# Nanobody design against a putative viral primase

The target is a putative primase from a viral metagenome, possibly a single domain of it.

Target sequence: MTIMSDYKSIEVQERLAGRYDLRLISRNKNEVLYKCKCPFHKADNGALTLAVMFISDFVHCYQCNYTSDLDTFFERVTAILYSKQTKGAKP

Starting nanobody, numbered sequentially along the chain: QVQLQESGGGLVQAGGSLRLSCAASGRTSNISVMGWFRQAPGKEREFVAAIDAGGDNTYDADSVKGRFAISRDNAKNTVYLQMNSLKPEDTAVYYCAALTVERGDDDDIPELYWGQGTQVTVSS

This is the structural model for those sequences.
Amino acid sequence: MTIMSDYKSIEVQERLAGRYDLRLISRNKNEVLYKCKCPFHKADNGALTLAVMFISDFVHCYQCNYTSDLDTFFERVTAILYSKQTKGAKP
Amino acid sequence: QVQLQESGGGLVQAGGSLRLSCAASGRTSNISVMGWFRQAPGKEREFVAAIDAGGDNTYDADSVKGRFAISRDNAKNTVYLQMNSLKPEDTAVYYCAALTVERGDDDDIPELYWGQGTQVTVSS
């Protein structure tokens, strides 16, 4: 399955931000920077530690050092969320 | 509050090697990750490689995996990009970037800084 995203589209950015609860930090011609709760570790008090850079195609958690491109990030975060939904329905 | 200075670019034959350097100055203690991006003529800027502040974790784009290596000298606040087995398609302006994080009372604030870029040209 090919993951197709136009990460430079503001509409796509806003849709992903709503879906994955990303908060906008800054937007200019050089970068669109969001942050969110990192799904790969448990931060104190649910702090938002993962930076998402839509123009640079770059994701980095400044607490656990997770680093990837956007396709990899969104693929992995989706898999984690589906796994939690199925496990939360049972034990 | 961070300034980045790239160096080491130039003209090189296909199959050759270059080492790029990026020296950081200013408030460097807040840098969480540094990396390299590149932009070829007519193309969008793309990620090349990144290294965290401790130097323990590196990440490479698939297009350069096995050919480029990023490293860091924390004593000099400098990151390096060793580029081996260069191809004409590696021709681009290479930019250094640093992500800083300023700790606040109830929120940490990330900010991204860029260097001026250094030209790498690979001739066939």
């Amino acid at each position: 399955m090919t993951i197709m995203s136009d990460y430079k589209s503001i509409e796509v950015q806003e849709r992903l931000a709503g879906r994955y609860d990303l908060r906008l930090i800054s937007r200019n011609k050089n970068e669109v920077l969001y942050k969110c709760k990192c799904p790969f570790h448990k931060a104190d008090n649910g702090a938002l530690t993962l930076a998402v850079m839509f123009i640079s195609d770059f994701v980095h958690c400044y607490q656990c050092n997770y680093t990837s491109d956007l396709d990899t990030f969104f693929e992995r975060v989706t898999a984690i969320l589906y796994s939690k939904q199925t496990k939360g329905a049972k034990p | 509050q961070v300034q980045l200075q790239e160096s080491g670019g130039g003209l090189v034959q296909a199959g050759g090697s270059l080492r790029l350097s990026c020296a950081a100055s200013g408030r460097t203690s807040n840098i969480s990750v540094m990396g390299w991006f590149r932009q070829a003529p007519g193309k969008e800027r793309e990620f090349v490689a990144a290294i965290d502040a401790g130097g323990d974790n590196t990440y490479d784009a698939d297009s350069v995996k096995g050919r480029f290596a990023i490293s860091r000298d924390n004593a000099k606040n400098t990151v390096y990009l060793q580029m081996n087995s260069l191809k004409p398609e590696d021709t681009a302006v290479y930019y250094c970037a640093a992500l800083t994080v300023e700790r606040g009372d109830d929120d940490d604030i990330p900010e991204l800084y860029w260097g001026q870029g250094t030209q790498v040209t690979v001739s066939s």

All structures and binding outcomes here are computational predictions, and none has been measured.

## CDR3 at Lys35 and Met53

The first candidate changes the nanobody's aspartate 108 to leucine and leucine 112 to lysine, and it comes out far behind its parent, the starting design, in the prediction. In the parent, Asp108 lies against the target's Tyr62 and makes a backbone hydrogen bond to Lys35, while Leu112 covers the target's Met53. The candidate cannot be placed reliably. Putting a charge beside methionine may be costly, but either mutation could be responsible.

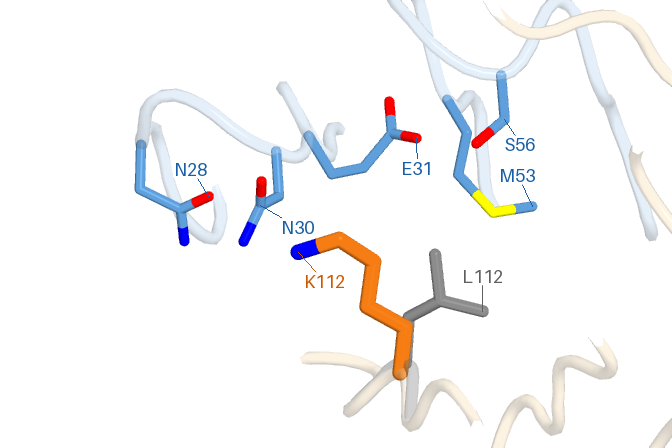
Leucine 112 to lysine, laid onto the parent's pose near the target's Glu31, Met53 and Ser56, with the old side chain gray, the new one orange and target residues blue. In every panel, a dashed line is a polar contact in that particular model; the text goes by what most predictions agree on, which may be fewer bonds.

## CDR1 and its partners at His60

Serine 32 to glutamate, together with valine 101 to serine, falls behind in the prediction. The parent's Ser32 in CDR1 hydrogen bonds to the target's His60, and its Val101 in CDR3 rests on Tyr62. The new binding position is uncertain. The pair adds bulk and charge at one site and removes nonpolar surface at the other, and these effects cannot be separated.

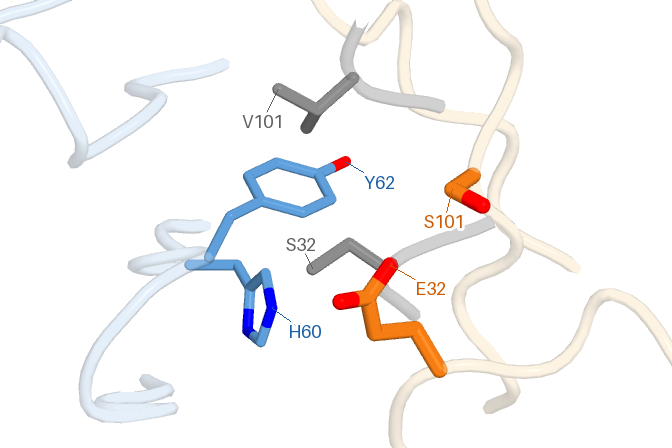
Serine 32 to glutamate and valine 101 to serine, with the target's His60 and Tyr62.

Pairing serine 32 to glycine with tyrosine 59 to tryptophan also leaves the candidate behind in the prediction. Glycine lacks the hydroxyl that reaches the target's His60. Tryptophan replaces a CDR2 tyrosine that sits on the target's Thr67 and hydrogen bonds to the backbone of Asn65. The larger ring may fit poorly, though no dependable model of the complex emerges to show it.

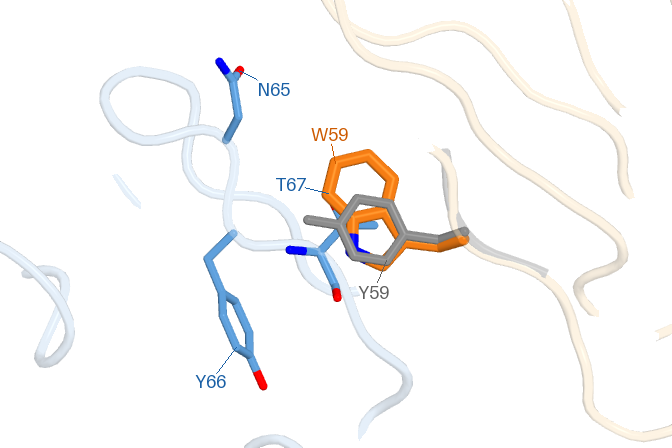
Tyrosine 59 to tryptophan, laid onto the parent's pose beside the target's Asn65, Tyr66 and Thr67.

Serine 32 to histidine, on its own, comes out behind in the prediction. Histidine can form hydrogen bonds, yet the serine's link to the target's His60 gives way to an unresolved binding position. This suggests that the site has little room for a larger side chain, even a polar one.

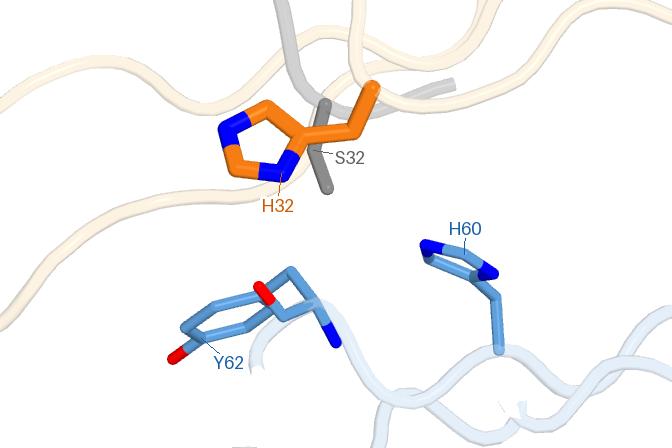
Serine 32 to histidine, with the target's His60 and Tyr62.

## CDR3 around Tyr62

Arginine 103 to tyrosine with proline 110 to valine comes out ahead in the prediction. Arg103 has no consistent partner on the target, whereas Tyr103 settles against the target's Tyr62. Val110 keeps the proline's contact with that ring but loses the one with Leu33, and the nanobody's Asp108 gains a hydrogen bond to Tyr62. Enclosing this tyrosine more fully is a plausible source of the gain, though neither mutation can be credited alone. Both carry forward into the new parent.

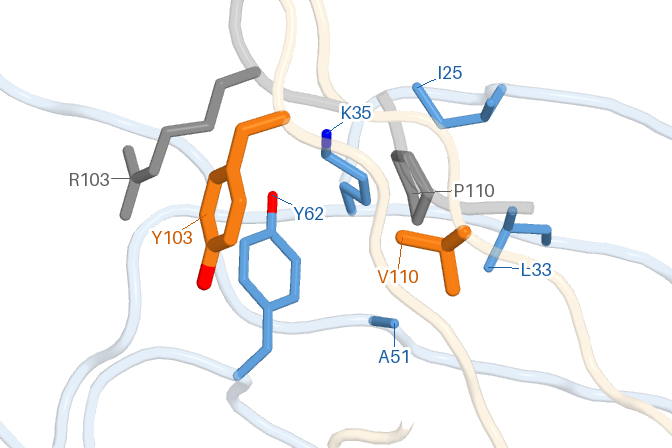
Arginine 103 to tyrosine and proline 110 to valine, with the target's Leu33, Lys35 and Tyr62.

With valine 110 to phenylalanine, the candidate drops behind this parent in the prediction. The ring reaches beyond the target's Tyr62 to Ile25, Lys35, Thr49 and Ala51. Elsewhere, the nanobody's Phe37 and Leu112 pick up the target's Ser56 and Glu31, but its Leu99 loses Met53. The extra bulk may shift the nanobody, trading a central contact for less useful outer ones.

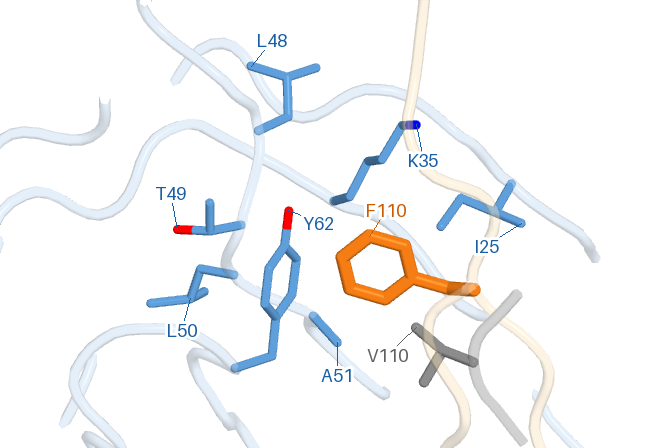
Valine 110 to phenylalanine, among the target's Ile25, Lys35, Thr49, Ala51 and Tyr62.

## The face formed by Phe58, His60 and Tyr62

Valine 33 to glycine puts the candidate behind in the prediction. In CDR1, Val33 lies across the target's Phe58 and His60, which are neighbors on one face of a strand. Glycine holds no lasting contact with the target, so the likely cost is lost nonpolar cover over those rings.

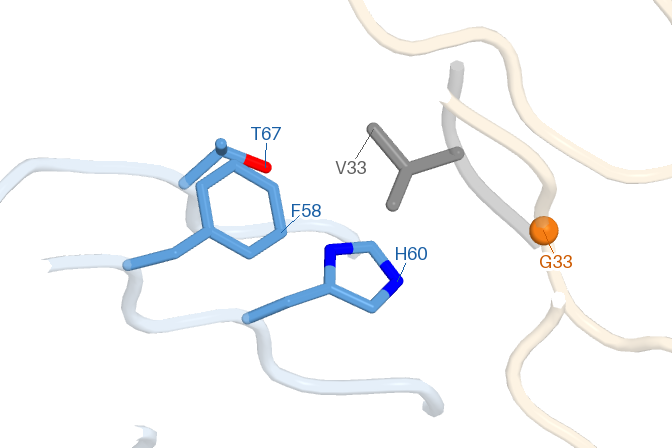
Valine 33 to glycine, with the target's Phe58, His60 and Thr67.

The prediction places valine 101 to phenylalanine far behind the parent. Val101 fits against the target's Tyr62, but with phenylalanine the complex has no trustworthy arrangement. Although aromatic rings often pair well, this position may require valine's compact, branched shape.

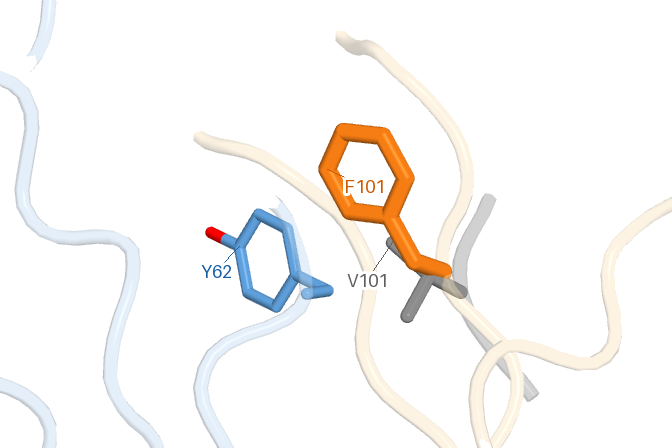
Valine 101 to phenylalanine, beside the target's Tyr62.

Serine 32 to glycine, now without a second mutation, comes out about level in the prediction, and the parent keeps its serine. The hydrogen bond to the target's His60 disappears, as do the contacts of the nanobody's Val33 with Phe58, Asp52 with Asn65 and Leu99 with Met53. In exchange, framework Phe37 meets the target's Ser56, and framework Arg45 forms a hydrogen bond to the Asn30 backbone and a salt bridge with Glu31. The serine's bond thus seems replaceable. Suspicion for the earlier paired loss shifts toward tryptophan 59, although that candidate has a different parent.

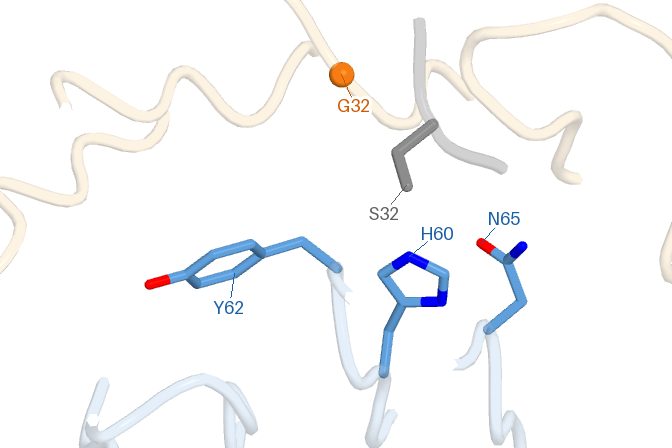
Serine 32 to glycine, with the target's His60, Tyr62 and Asn65.

Leucine 99 to glutamine combined with valine 101 to leucine lands far behind in the prediction. The parent's Leu99 covers the target's Met53 and Phe58, with Val101 on Tyr62, and the candidate finds no reliable placement. A polar amide probably suits that hydrophobic patch poorly, but the longer side chain at 101 could also be to blame.

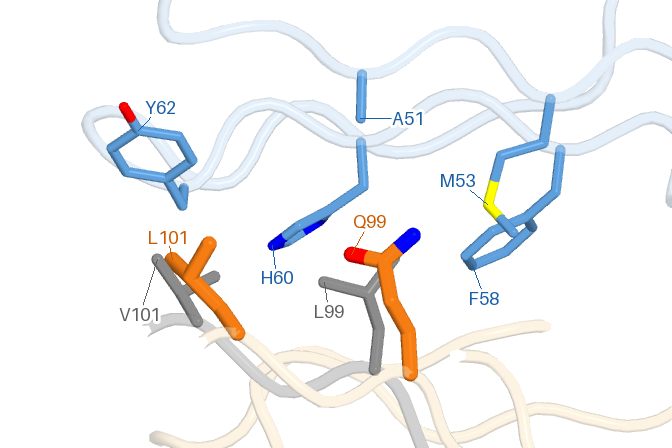
Leucine 99 to glutamine and valine 101 to leucine, with the target's Met53, Phe58, His60 and Tyr62.

Changing valine 33 to tyrosine leaves the candidate behind in the prediction. Tyr33 keeps the target's His60 but loses Phe58, and the nanobody's Asp52 no longer rests against Asn65. New contacts from its Phe37, Arg45 and Leu112 to the target's Ser56, Asn30 and Glu31 apparently fail to compensate. Taken with the glycine result, this suggests that valine is about the size needed to span both rings.

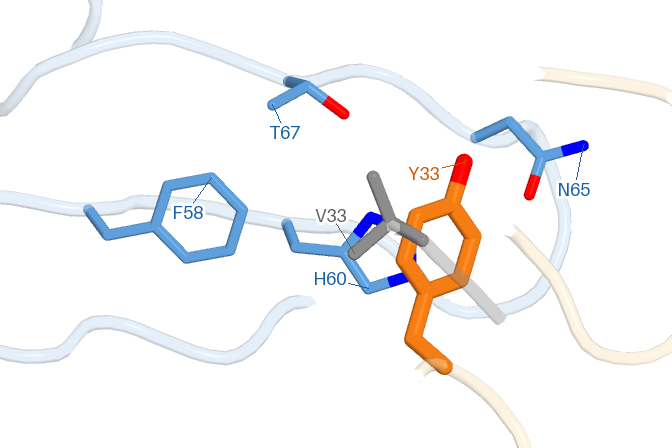
Valine 33 to tyrosine, with the target's Phe58, His60, Asn65 and Thr67.

Aspartate 108 to serine comes out behind in the prediction. Ser108 still touches the target's Tyr62 and makes a backbone hydrogen bond to Lys35, but the aspartate's hydrogen bond to Tyr62 is gone. A carboxylate is a good acceptor for a tyrosine hydroxyl, and the shorter, neutral serine seems unable to stand in for it.

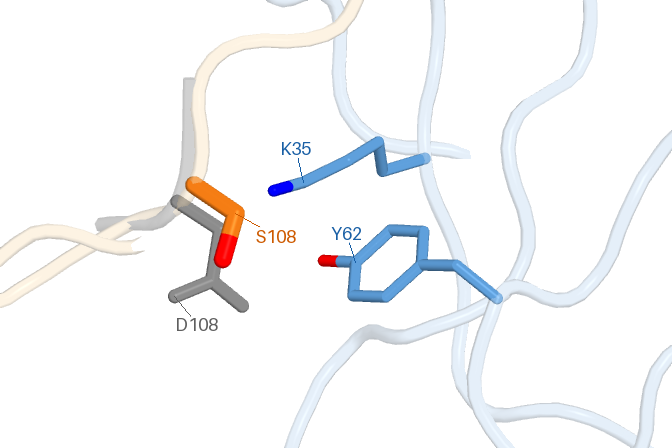
Aspartate 108 to serine, with the target's Lys35 and Tyr62.

## CDR2 along Asn65 to Thr67

Tyrosine 59 to phenylalanine moves ahead in the prediction and becomes the parent. By this stage Tyr59 touches only the target's Thr67, without the hydrogen bond it makes in the starting design. Phe59 lies along the target's Asn65, Tyr66 and Thr67. Removing a hydroxyl that has no steady partner on the target may let the ring sit closer to the strand.

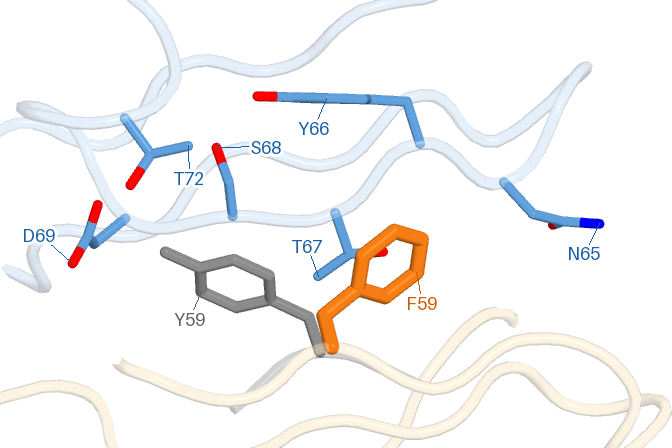
Tyrosine 59 to phenylalanine, alongside the target's Asn65, Tyr66 and Thr67.

## CDR1 and CDR3 from Met53 to Tyr62

Serine 32 to arginine comes out far behind in the prediction. Arg32 gives up the target's His60 to lie against Tyr62 and hydrogen bond to its backbone, while the nanobody's Asp107 gains a salt bridge with Lys35. However, its Asp52, Phe59 and Leu112 lose their packing against the target's Asn65, Tyr66 and Phe58, respectively. Accommodating a long side chain here appears to loosen the wider interface.

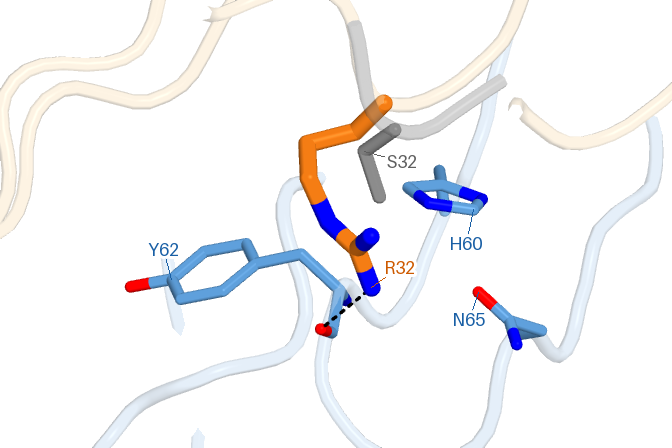
Serine 32 to arginine, with the target's His60, Tyr62 and Asn65.

Aspartate 108 to phenylalanine also trails far behind in the prediction. Phe108 stays against the target's Tyr62 and bonds to Lys35 through the backbone. The nanobody's Asp107 adds a salt bridge to Lys35, and its Val110 reaches Leu33. As with serine, the hydrogen bond to Tyr62 is lost, which points to its importance, though the contacts do not explain why this drop is so much larger.

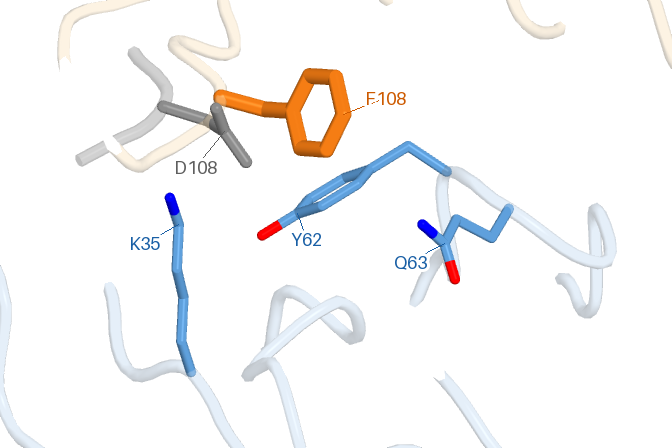
Aspartate 108 to phenylalanine, with the target's Lys35, Tyr62 and Gln63.

Leucine 99 to phenylalanine comes out ahead in the prediction and is carried forward. Phe99 retains the leucine's contacts with the target's Met53, Phe58 and His60 and extends to Ala51 and Tyr62. The nanobody's Val110 gains the target's Leu33 and Lys35, while its Phe59 loses Asn65. A broad, flat ring seems to fill this largely nonpolar surface better, joining the Met53 patch to Tyr62.

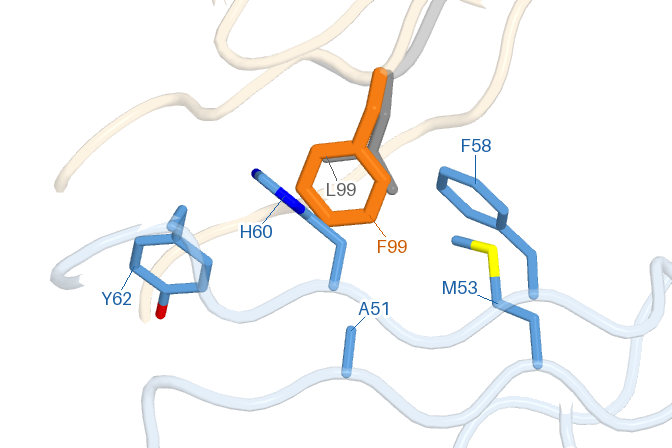
Leucine 99 to phenylalanine, among the target's Ala51, Met53, Phe58, His60 and Tyr62.

Serine 32 to methionine with valine 101 to tyrosine falls far behind in the prediction. The parent's small side chains meet the target's His60 and Tyr62, whereas the candidate's position on the target is undetermined. Both sites have already responded poorly to added bulk, so crowding is plausible at either.

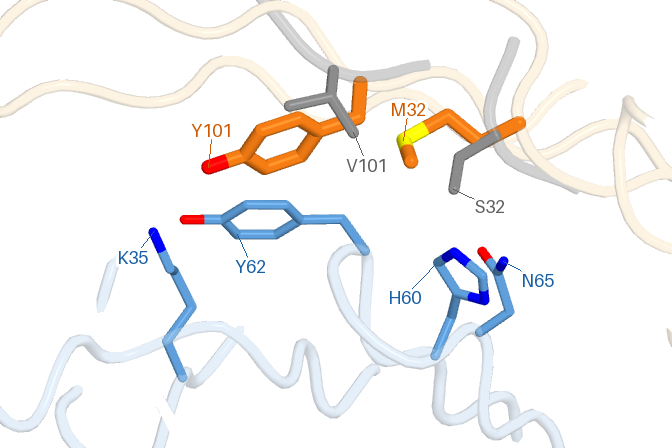
Serine 32 to methionine and valine 101 to tyrosine, with the target's His60 and Tyr62.

## The whole interface

The best design combines tyrosine 59 to phenylalanine, leucine 99 to phenylalanine, arginine 103 to tyrosine and proline 110 to valine. It comes out far ahead of the starting nanobody in the prediction, with a confidently modelled interface.

Its sequence is: QVQLQESGGGLVQAGGSLRLSCAASGRTSNISVMGWFRQAPGKEREFVAAIDAGGDNTFDADSVKGRFAISRDNAKNTVYLQMNSLKPEDTAVYYCAAFTVEYGDDDDIVELYWGQGTQVTVSS

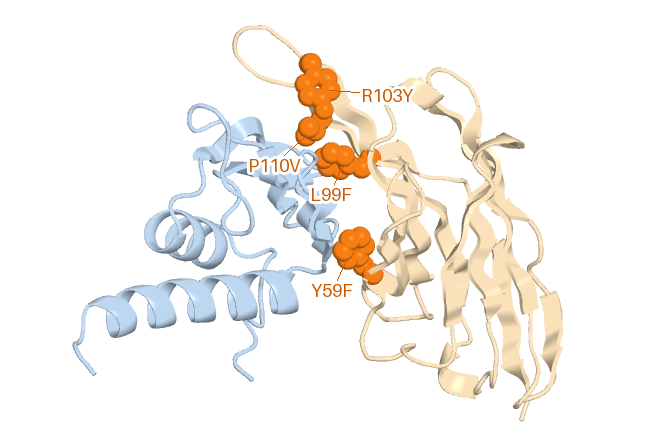
The final complex, with the target pale blue, the nanobody pale orange and the side chains that differ from the start shown as orange spheres.

## What this target wants from a binder

The predictions favor close nonpolar cover of the target's Met53, Phe58, His60 and Tyr62. The nanobody's Phe99 spans this surface, with Val33 on Phe58 and His60 and Leu112 on Met53 and Phe58. Framework Phe37 and Phe47 also meet Phe58, and Glu44 and Asp52 supply polar links to the target's Lys8 and Asn65, although these positions are untested.

Around the target's Tyr62, the favored nanobody residues are compact valines at 101 and 110, a tyrosine at 103 and a hydrogen-bonding aspartate at 108. The evidence for introducing Tyr103 and Val110 comes from the pair together. Position 32 does best small, as serine or glycine, and position 59 prefers phenylalanine against the target's Tyr66 and Thr67.

The predictions argue against bulk at nanobody positions 32, 33, 101 and 110, against removing the side chain at 33, and against replacing Asp108. Polar or charged residues at 99 and 112 and tryptophan at 59 are also suspect, though each appears only in a double mutation. Added contacts are a poor guide on their own, since they tend to accompany a predicted gain only when the central packing and the hydrogen bond to Tyr62 are both in place.